# Designing a minibinder for a Chitinophaga polysaccharide lyase

This site on a polysaccharide lyase from Chitinophaga posed a problem of mixed chemistry. Its helices offered leucines and alanines, its strands placed aromatic rings among histidines and glutamates, and its loops were rich in acids and amides. Covering such a surface means burying the greasy parts without leaving polar groups cut off from both water and a partner.

The target sequence: MKLVSVKGNLLLAACLITMTAHAQLGNLLQKAKDKGTQKASEAIDKKLDGKTSGNNTTGSDSEEAAANGTTNSHKRLSVESVFDFVPADSVLYTSRFDMLPTGVLPAAWKTNGSGQLVKVGEFPGSWLQVQENATYKLKQNLILPENGTIEFDILTSCDKVKDLSPVQFGVAENNSVSDWNEGDIAHVELMYYNDNEVSSFAHFGNKYNSVTFDLNPYANAKMHVSIVLKGQQMKVYLDKTKVLDAQMFKENARKYFYFSAPLEMKNDAKVFFGNVRIAE

The starting design, a 93-residue minibinder: MKKYLLVINFDKDGITREDVKELMLLIYEYAHDKGYKIHISAFAEKGEDTPDTLEVYIYVEGDDEDISVEDIIPEEVPEELLKNVEITELPED

Predicted complex (target, then binder):
Amino acid sequence: MKLVSVKGNLLLAACLITMTAHAQLGNLLQKAKDKGTQKASEAIDKKLDGKTSGNNTTGSDSEEAAANGTTNSHKRLSVESVFDFVPADSVLYTSRFDMLPTGVLPAAWKTNGSGQLVKVGEFPGSWLQVQENATYKLKQNLILPENGTIEFDILTSCDKVKDLSPVQFGVAENNSVSDWNEGDIAHVELMYYNDNEVSSFAHFGNKYNSVTFDLNPYANAKMHVSIVLKGQQMKVYLDKTKVLDAQMFKENARKYFYFSAPLEMKNDAKVFFGNVRIAE
Amino acid sequence: MKKYLLVINFDKDGITREDVKELMLLIYEYAHDKGYKIHISAFAEKGEDTPDTLEVYIYVEGDDEDISVEDIIPEEVPEELLKNVEITELPED
Repeated sequence: MKLVSVKGNLLLAACLITMTAHAQLGNLLQKAKDKGTQKASEAIDKKLDGKTSGNNTTGSDSEEAAANGTTNSHKRLSVESVFDFVPADSVLYTSRFDMLPTGVLPAAWKTNGSGQLVKVGEFPGSWLQVQENATYKLKQNLILPENGTIEFDILTSCDKVKDLSPVQFGVAENNSVSDWNEGDIAHVELMYYNDNEVSSFAHFGNKYNSVTFDLNPYANAKMHVSIVLKGQQMKVYLDKTKVLDAQMFKENARKYFYFSAPLEMKNDAKVFFGNVRIAE
Repeated sequence: MKKYLLVINFDKDGITREDVKELMLLIYEYAHDKGYKIHISAFAEKGEDTPDTLEVYIYVEGDDEDISVEDIIPEEVPEELLKNVEITELPED
């Protein structure tokens, strides 16, 4: 670098300002982290008691909706609606984690973090245990078909789902893993931290959607995810519940699958995935 | 409800993945504590093999008609980051 070019003084001043700002950012983020930790301790001290009522009454609303018969209740209750997912027949990839050694990252996958295959208690097969703040992609340059399906299972181990930052999965325009997930096209987030929300976003048209979906039953449980790709459309089902059905892509978008772990997993919480099947 | 996209652009030189994680968690907890539905992600700028910038995308849903940066981003965030904050109202569908 040598920082002494023809315009070295201006470049050096710009570099010094940038370096100073980034050094201050590191210090400021550490202070904010210390303050956030103190705030969390105060919240714990303040007893996490009865304010569970508001959002957790959604199940009661289902029963009340049946009694009330309001039109809005009909549409919300149809979250348990018709399950019309049909997996595609021609397999492009299947994970077969149960045939691989535990304790290592499966050879077909890459990540900007770490991970390993493990056995998880009463759940059959082997599971990829993910690291916080890491993204997982196939090493194979597998361009997803315009028309096809993706299935996989998510498993958690946690005292409560609120111990987890969101899990994110979707499609990106390249198959690179780096410090950051690059080129996101569209994704779904399981908003565990909120415990009752699933959101989605598409960069095409800046489409953000959110649906109420109770995530609390998925503490220490398996969730099956089913994704349909059909031209510009993406559909997503969590078990038998459709949470997304929208135009999410530009025409002929090149798409690669990704899974992103929670940013943070508190209180020794863990996330796993497995049983991946990609087909057309 | 109205939906907004805030995009923060900053140089990724000298910023670690852990720094960005802590920034995202700080913003998330701040806005969530104020009652906003918030969804935050960080992506490298698309274009080339070695992108020069990092974009932090903040998707916010709320009833407020005039969402400001101070409503969503705590004052502890360095002002240098805030000079490139863009707020866009998103389509409702």

Every structure here was modelled and every binding outcome predicted from those models, with nothing measured.

In the starting model, the binder's first helix lay against target L29, W180 and L263. From the binder's strands, H39 hydrogen-bonded to target H187 and E189, while Y59 rested on target F201 and Y208. Each step edited the current lead, meaning the best design up to that point.

1. With Y59F present, the binder's hold on the target was predicted to tighten. Phenylalanine lay against target F201 and Y208 just as tyrosine had, which suggested that this aromatic patch had use for the ring but little for its hydroxyl. The binder also shifted, bringing its E61 against target Y208 and near the like charge of target E197. This variant became the current lead.

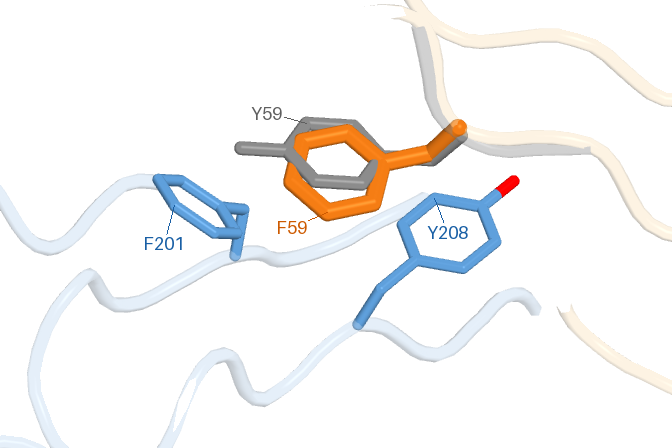
Y59F beside target F201 and Y208, with the old binder laid onto the new pose, the old side chain gray, the new one orange and target residues blue. The close-ups each come from a single predicted structure, whose polar contacts are dashed; the discussion ignores those that don't recur across predictions.

2. E55Q/Y57L/F59L, in the binder's third strand, strongly disfavored predicted binding. Binder E55 had made no steady contact, but Y57 and F59 had both leaned on target F201, with F59 also reaching target Y208. The variant could not be placed reliably on the target. Replacing two flat rings with branched leucines was a plausible cause, though the three edits could not be separated. The lead was unchanged.

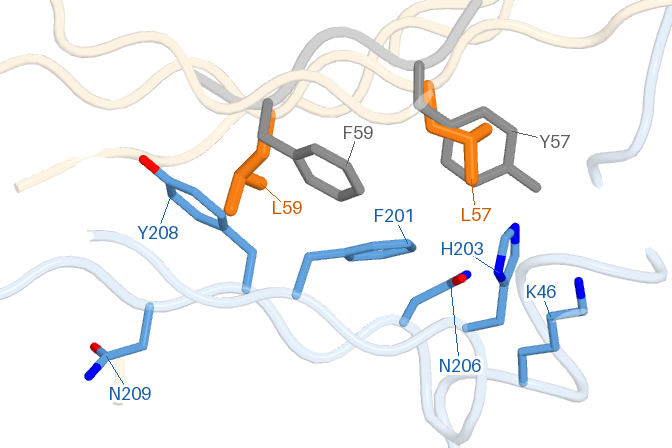
Y57L and F59L near target F201, H203, N206 and Y208, with the variant laid onto the earlier pose.

3. For binding to the target, Y4F/F43P was predicted to be very harmful. Binder Y4 had no regular partner, whereas F43 had nestled against target I185, F201 and H203. No trustworthy arrangement emerged for the variant, and it was dropped. Proline removes both the ring and the backbone NH, which may have mattered, but an effect of Y4F on the fold remained possible.

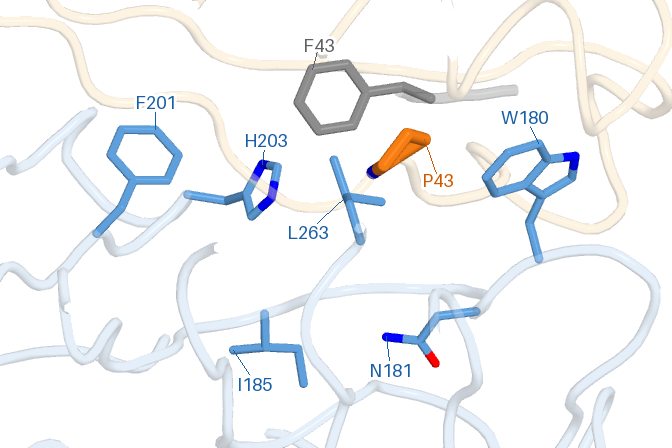
F43P with target W180, I185, F201 and H203.

4. Assessed for binding, the P91Q variant was predicted to do about as well as the current lead. Neither side chain at this binder loop position made lasting contact. The pose moved and binder K3 lost its hydrogen bond to the backbone of target Y208, apparently at little cost. The edit was not kept.

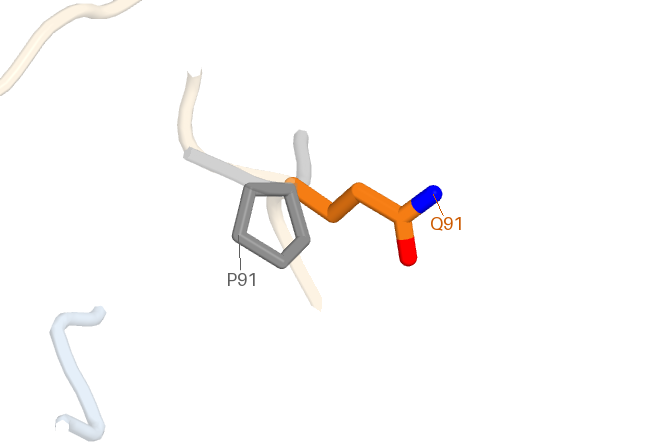
P91Q with the old binder laid onto the new pose and no target residue close enough to draw.

5. The E22N/E45P mutant was expected to bind more avidly than the current lead. Binder E22 had lacked a steady partner, but N22 hydrogen-bonded to target Q30 and lay against target K33. An amide can donate hydrogen bonds as well as accept them, which may have suited this polar stretch. Binder position 45 stayed out of contact, although proline could have helped by stiffening its loop. In the shifted pose, binder Y28 also met target P166. Both edits joined Y59F in the lead.

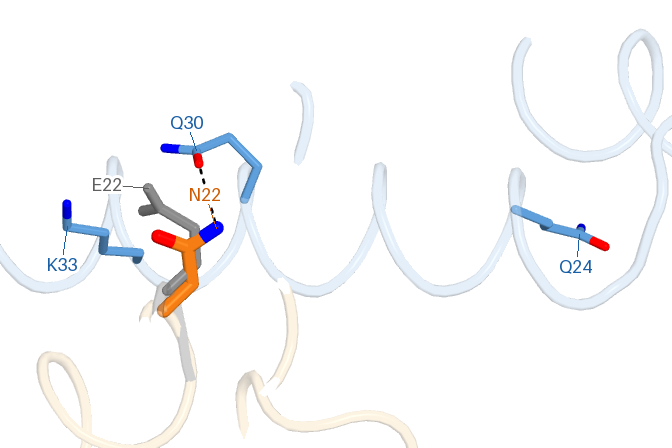
E22N with target Q24, Q30 and K33.

6. In the models, the A44L/F59G/E75D variant seemed to bind far less strongly than the current lead. The backbone of binder A44 had hydrogen-bonded to those of target N181 and G183, while L44 only grazed target S178 and E182. Binder F59 had covered target F201, N206 and Y208, but glycine kept just a faint touch on the last. Binder position 75 lost a marginal contact with target K39. Either the missing ring or the disturbed loop could have been costly, and the set was discarded.

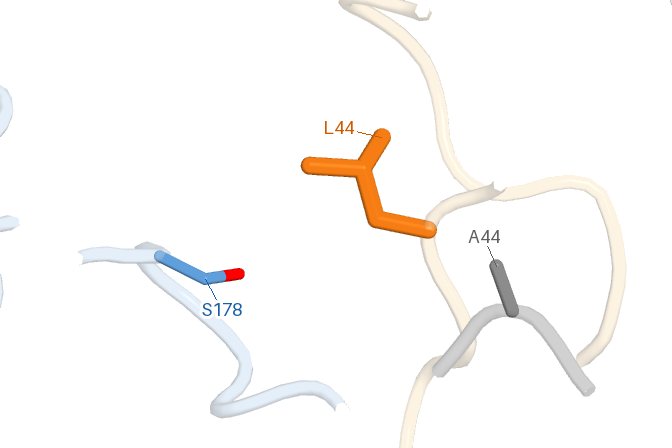
A44L near target S178, with the old binder laid onto the new pose.

7. With Y28N/H39R/Y57F in place, the binder's hold was predicted to loosen sharply. Binder Y28 had touched target P166 and M191 and hydrogen-bonded to target E189. Binder H39 had bonded to target H187, E189 and S199, and binder Y57 had rested on target F201 and H203. The variant had no dependable pose and was set aside. Asparagine may have been too short, or arginine too long, to preserve the network around target E189.

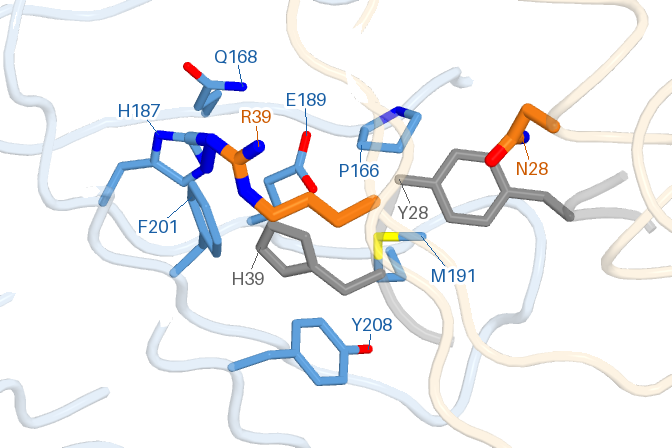
H39R and Y28N with target P166, H187, E189, M191 and Y208.

8. K83E, in the binder's fourth strand, strongly disfavored computed binding. Neither residue touched the target steadily, so direct contacts did not explain the result. The binder moved, and its N22 lost the bond to target Q30. Reversing a charge might have been unfavorable opposite a site with so many acids, but that was only a conjecture. The lead kept K83.

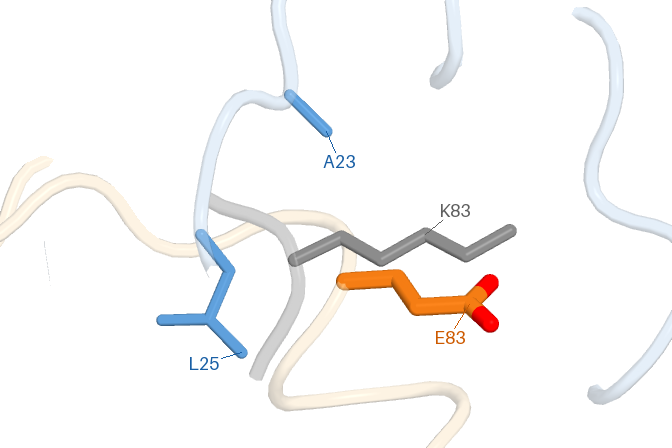
K83E near target A23 and L25, with the old binder laid onto the new pose.

9. For predicted binding, L5E/I40V/E61F was harmful. Binder position 5 lost a glancing contact with target N206, and position 40 lost its backbone hydrogen bond to target Q168. The new ring at binder position 61 merely brushed target Y208, so it probably offered little compensation. No single edit could be blamed, and none was retained.

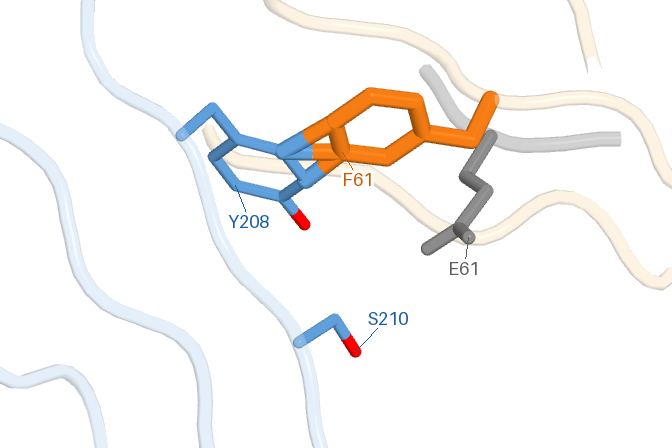
E61F with target Y208 and S210.

10. When the L25I/H39K variant was assessed, its predicted binding fell far below that of the current lead. Binder L25 had fitted against target K33, L263 and E264, and binder H39 had sat among target H187, E189, F201 and Y208. No credible complex formed in the model. Lysine could in principle pair with a glutamate, but it lacks histidine's flat ring and ability to accept a hydrogen bond. Isoleucine might also have fitted the helix poorly. Both edits were dropped.

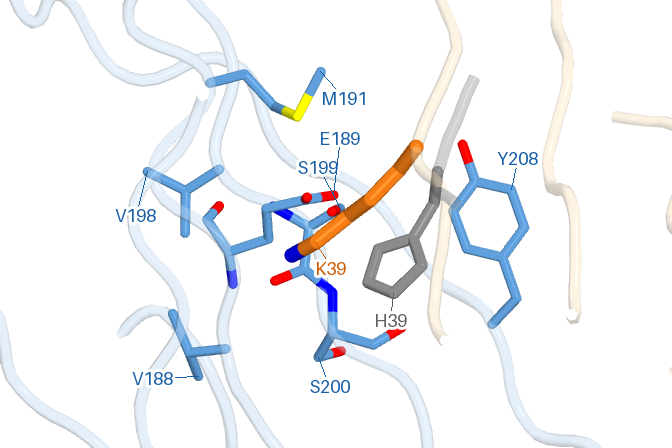
H39K near target E189, S199 and Y208, with the variant laid onto the earlier pose.

11. The D19K/H39R/A42M mutant was expected to bind much less avidly than the current lead. Binder D19 had lain against target L29, and binder A42 against target W180. Once more the variant's placement was too uncertain to read new contacts, and the lead stood. Every replacement of binder H39 had ended this way, which implicated the histidine, although it was never changed alone.

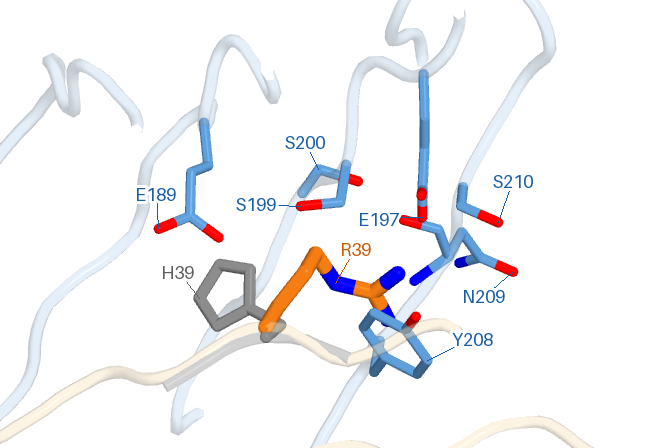
H39R near target E189, E197, S199 and Y208, with the variant laid onto the earlier pose.

12. The I15T/Y28W variant seemed, by prediction, to bind about as strongly as the current lead. Binder I15 had only skimmed target H22 and W180, and threonine made no steady contact. Binder W28 stayed on target M191 but gave up target P166 and the bond to target E189. New hydrogen bonds, from binder K3 to the backbone of target G205 and N206 and from binder D19 to target H22, may have balanced those losses. The edits were not carried forward.

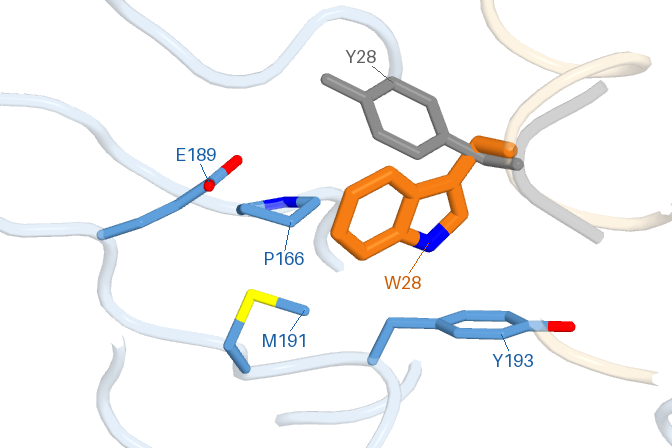
Y28W with target P166, E189, M191 and Y193, with the old binder laid onto the new pose.

13. Once K3F was present, the binder's modelled hold loosened. Lysine had donated a hydrogen bond to the backbone of target Y208, whereas phenylalanine simply rested on target N206. Step 4 had lost that bond harmlessly, so the cost may have come from removing the charge or from the accompanying shift, which parted binder N22 from target Q30 and K33. The lysine stayed.

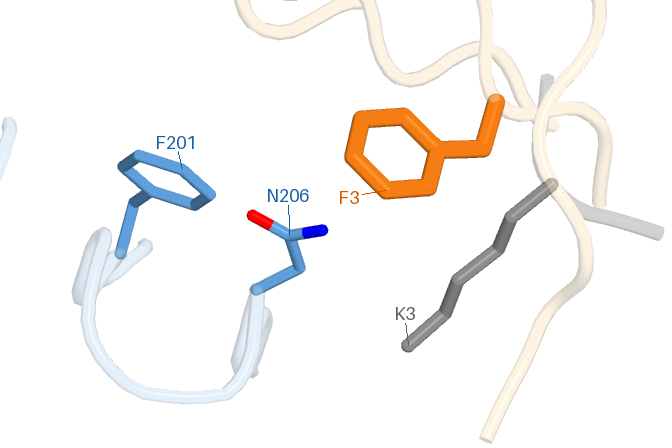
K3F near target F201 and N206, with the old binder laid onto the new pose.

14. A42Y, within a binder loop at the interface, strongly disfavored predicted binding. Tyrosine touched target W180 as alanine had, but the binder repositioned, separating its V20 from target W180 and breaking the bond between its N22 and target Q30. The large ring probably displaced the binder instead of filling an empty space. The edit was rejected.

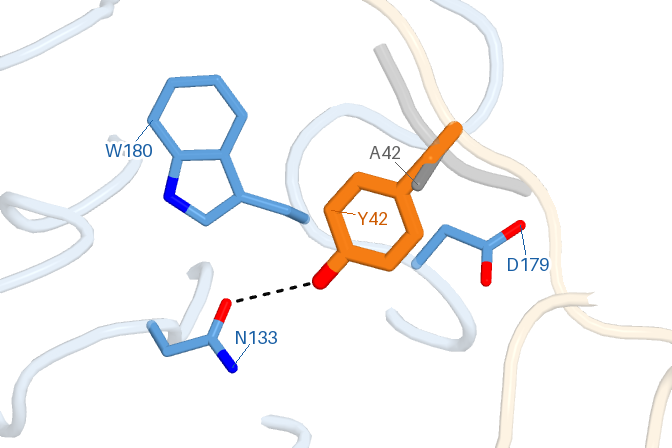
A42Y beside target N133, D179 and W180, with the old binder laid onto the new pose.

15. For binding, G14S/K37S/A44Y was computed to be very harmful. Binder position 14 remained on the fringe near target H22, and position 37 exchanged its contact with target E197 for a hydrogen bond to target Y208. Binder Y44 leaned on target D179 but lost the backbone bonds to target N181 and G183. As in step 6, this hinted that bulk at position 44 upset the loop, though the other edits clouded the comparison. The lead was retained.

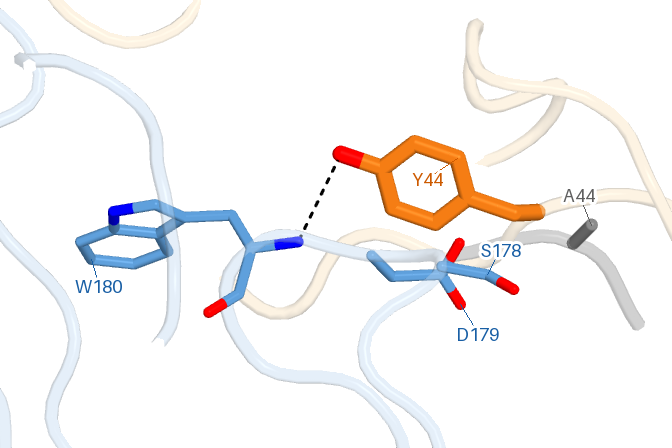
A44Y beside target S178, D179 and W180, with the old binder laid onto the new pose.

16. On assessment, the M24K/A42P/I73L variant was predicted to bind more strongly than the current lead. Binder K24 kept methionine's contact with target L263 and added a salt bridge to target D179, a natural use of lysine's greasy stem and charged tip. Binder position 42 left target W180 for target N181 and E182, where compact proline may have suited the loop in a way tyrosine had not. Binder position 73 had no steady contact before or after. Credit belonged to the set, and all three edits entered the lead.

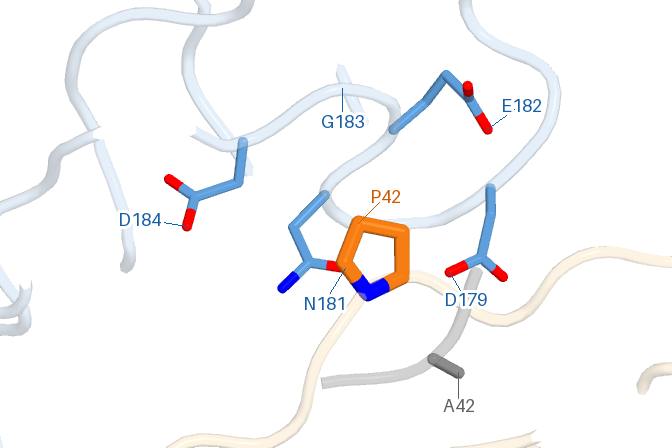
A42P near target D179, N181 and E182, with the old binder laid onto the new pose.

17. The Y57L mutant was expected to bind far less avidly than the current lead. Leucine still touched target F201 and N206, and binder K3 lost its bond to the backbone of target N206. These modest changes did not fully explain so large a drop. Tyrosine's broad ring or its hydroxyl presumably supplied a fit that leucine could not, and the lead kept Y57.

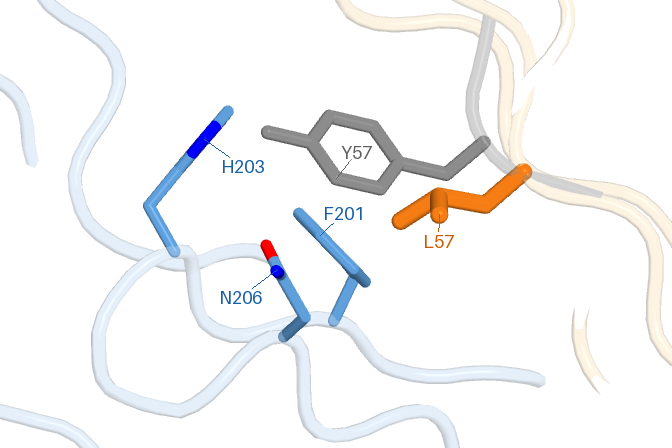
Y57L with target F201, H203 and N206.

The best design came from step 16 and carried E22N/M24K/A42P/E45P/Y59F/I73L. It was predicted to bind far better than the starting design, and its interface was modelled with confidence.

The final sequence: MKKYLLVINFDKDGITREDVKNLKLLIYEYAHDKGYKIHISPFAPKGEDTPDTLEVYIFVEGDDEDISVEDILPEEVPEELLKNVEITELPED

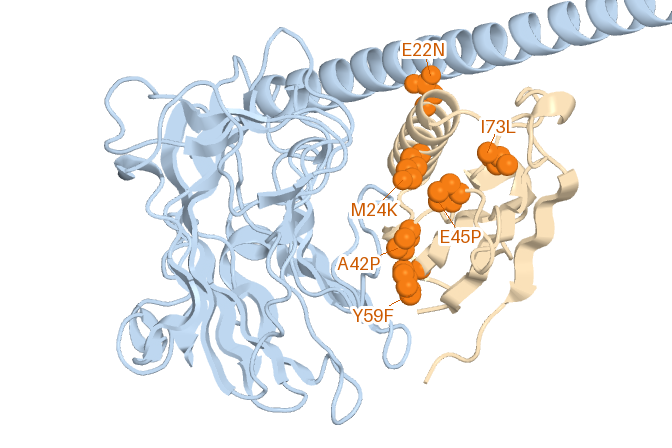
The whole final complex, with the target pale blue, the binder pale orange and side chains that differ from the start shown as orange spheres.

The predictions favored aromatic rings facing target F201 and Y208: tyrosine at binder position 57 and phenylalanine at 59, each supported by a single edit. Beside them, they appeared to favor histidine at 39, which ended up against target H187 and F201 and bonded to target H203. Binder lysines flanked this patch, with K3 bonding to the target backbone and K37 pairing with target E197.

Along the first helix, the favored design matched both sides of the target's chemistry. Binder N22, L25 and L26 covered the target's helical leucines, binder K21 and K24 paired with target E132 and D179, and binder Y28 bonded to target E189, although tryptophan was tolerated there in one combination. The loop facing target D179 through G183 fared best with compact residues at binder positions 42 and 44, and with F43 retained.

The predictions argued against leucine at binder position 57, tyrosine at 42, phenylalanine at 3 and glutamate at 83, despite that last position making no steady contact. With less certainty, because the edits came in groups, they also argued against long basic side chains at 39, bulk at 44 and loss of the ring at 43 or 59.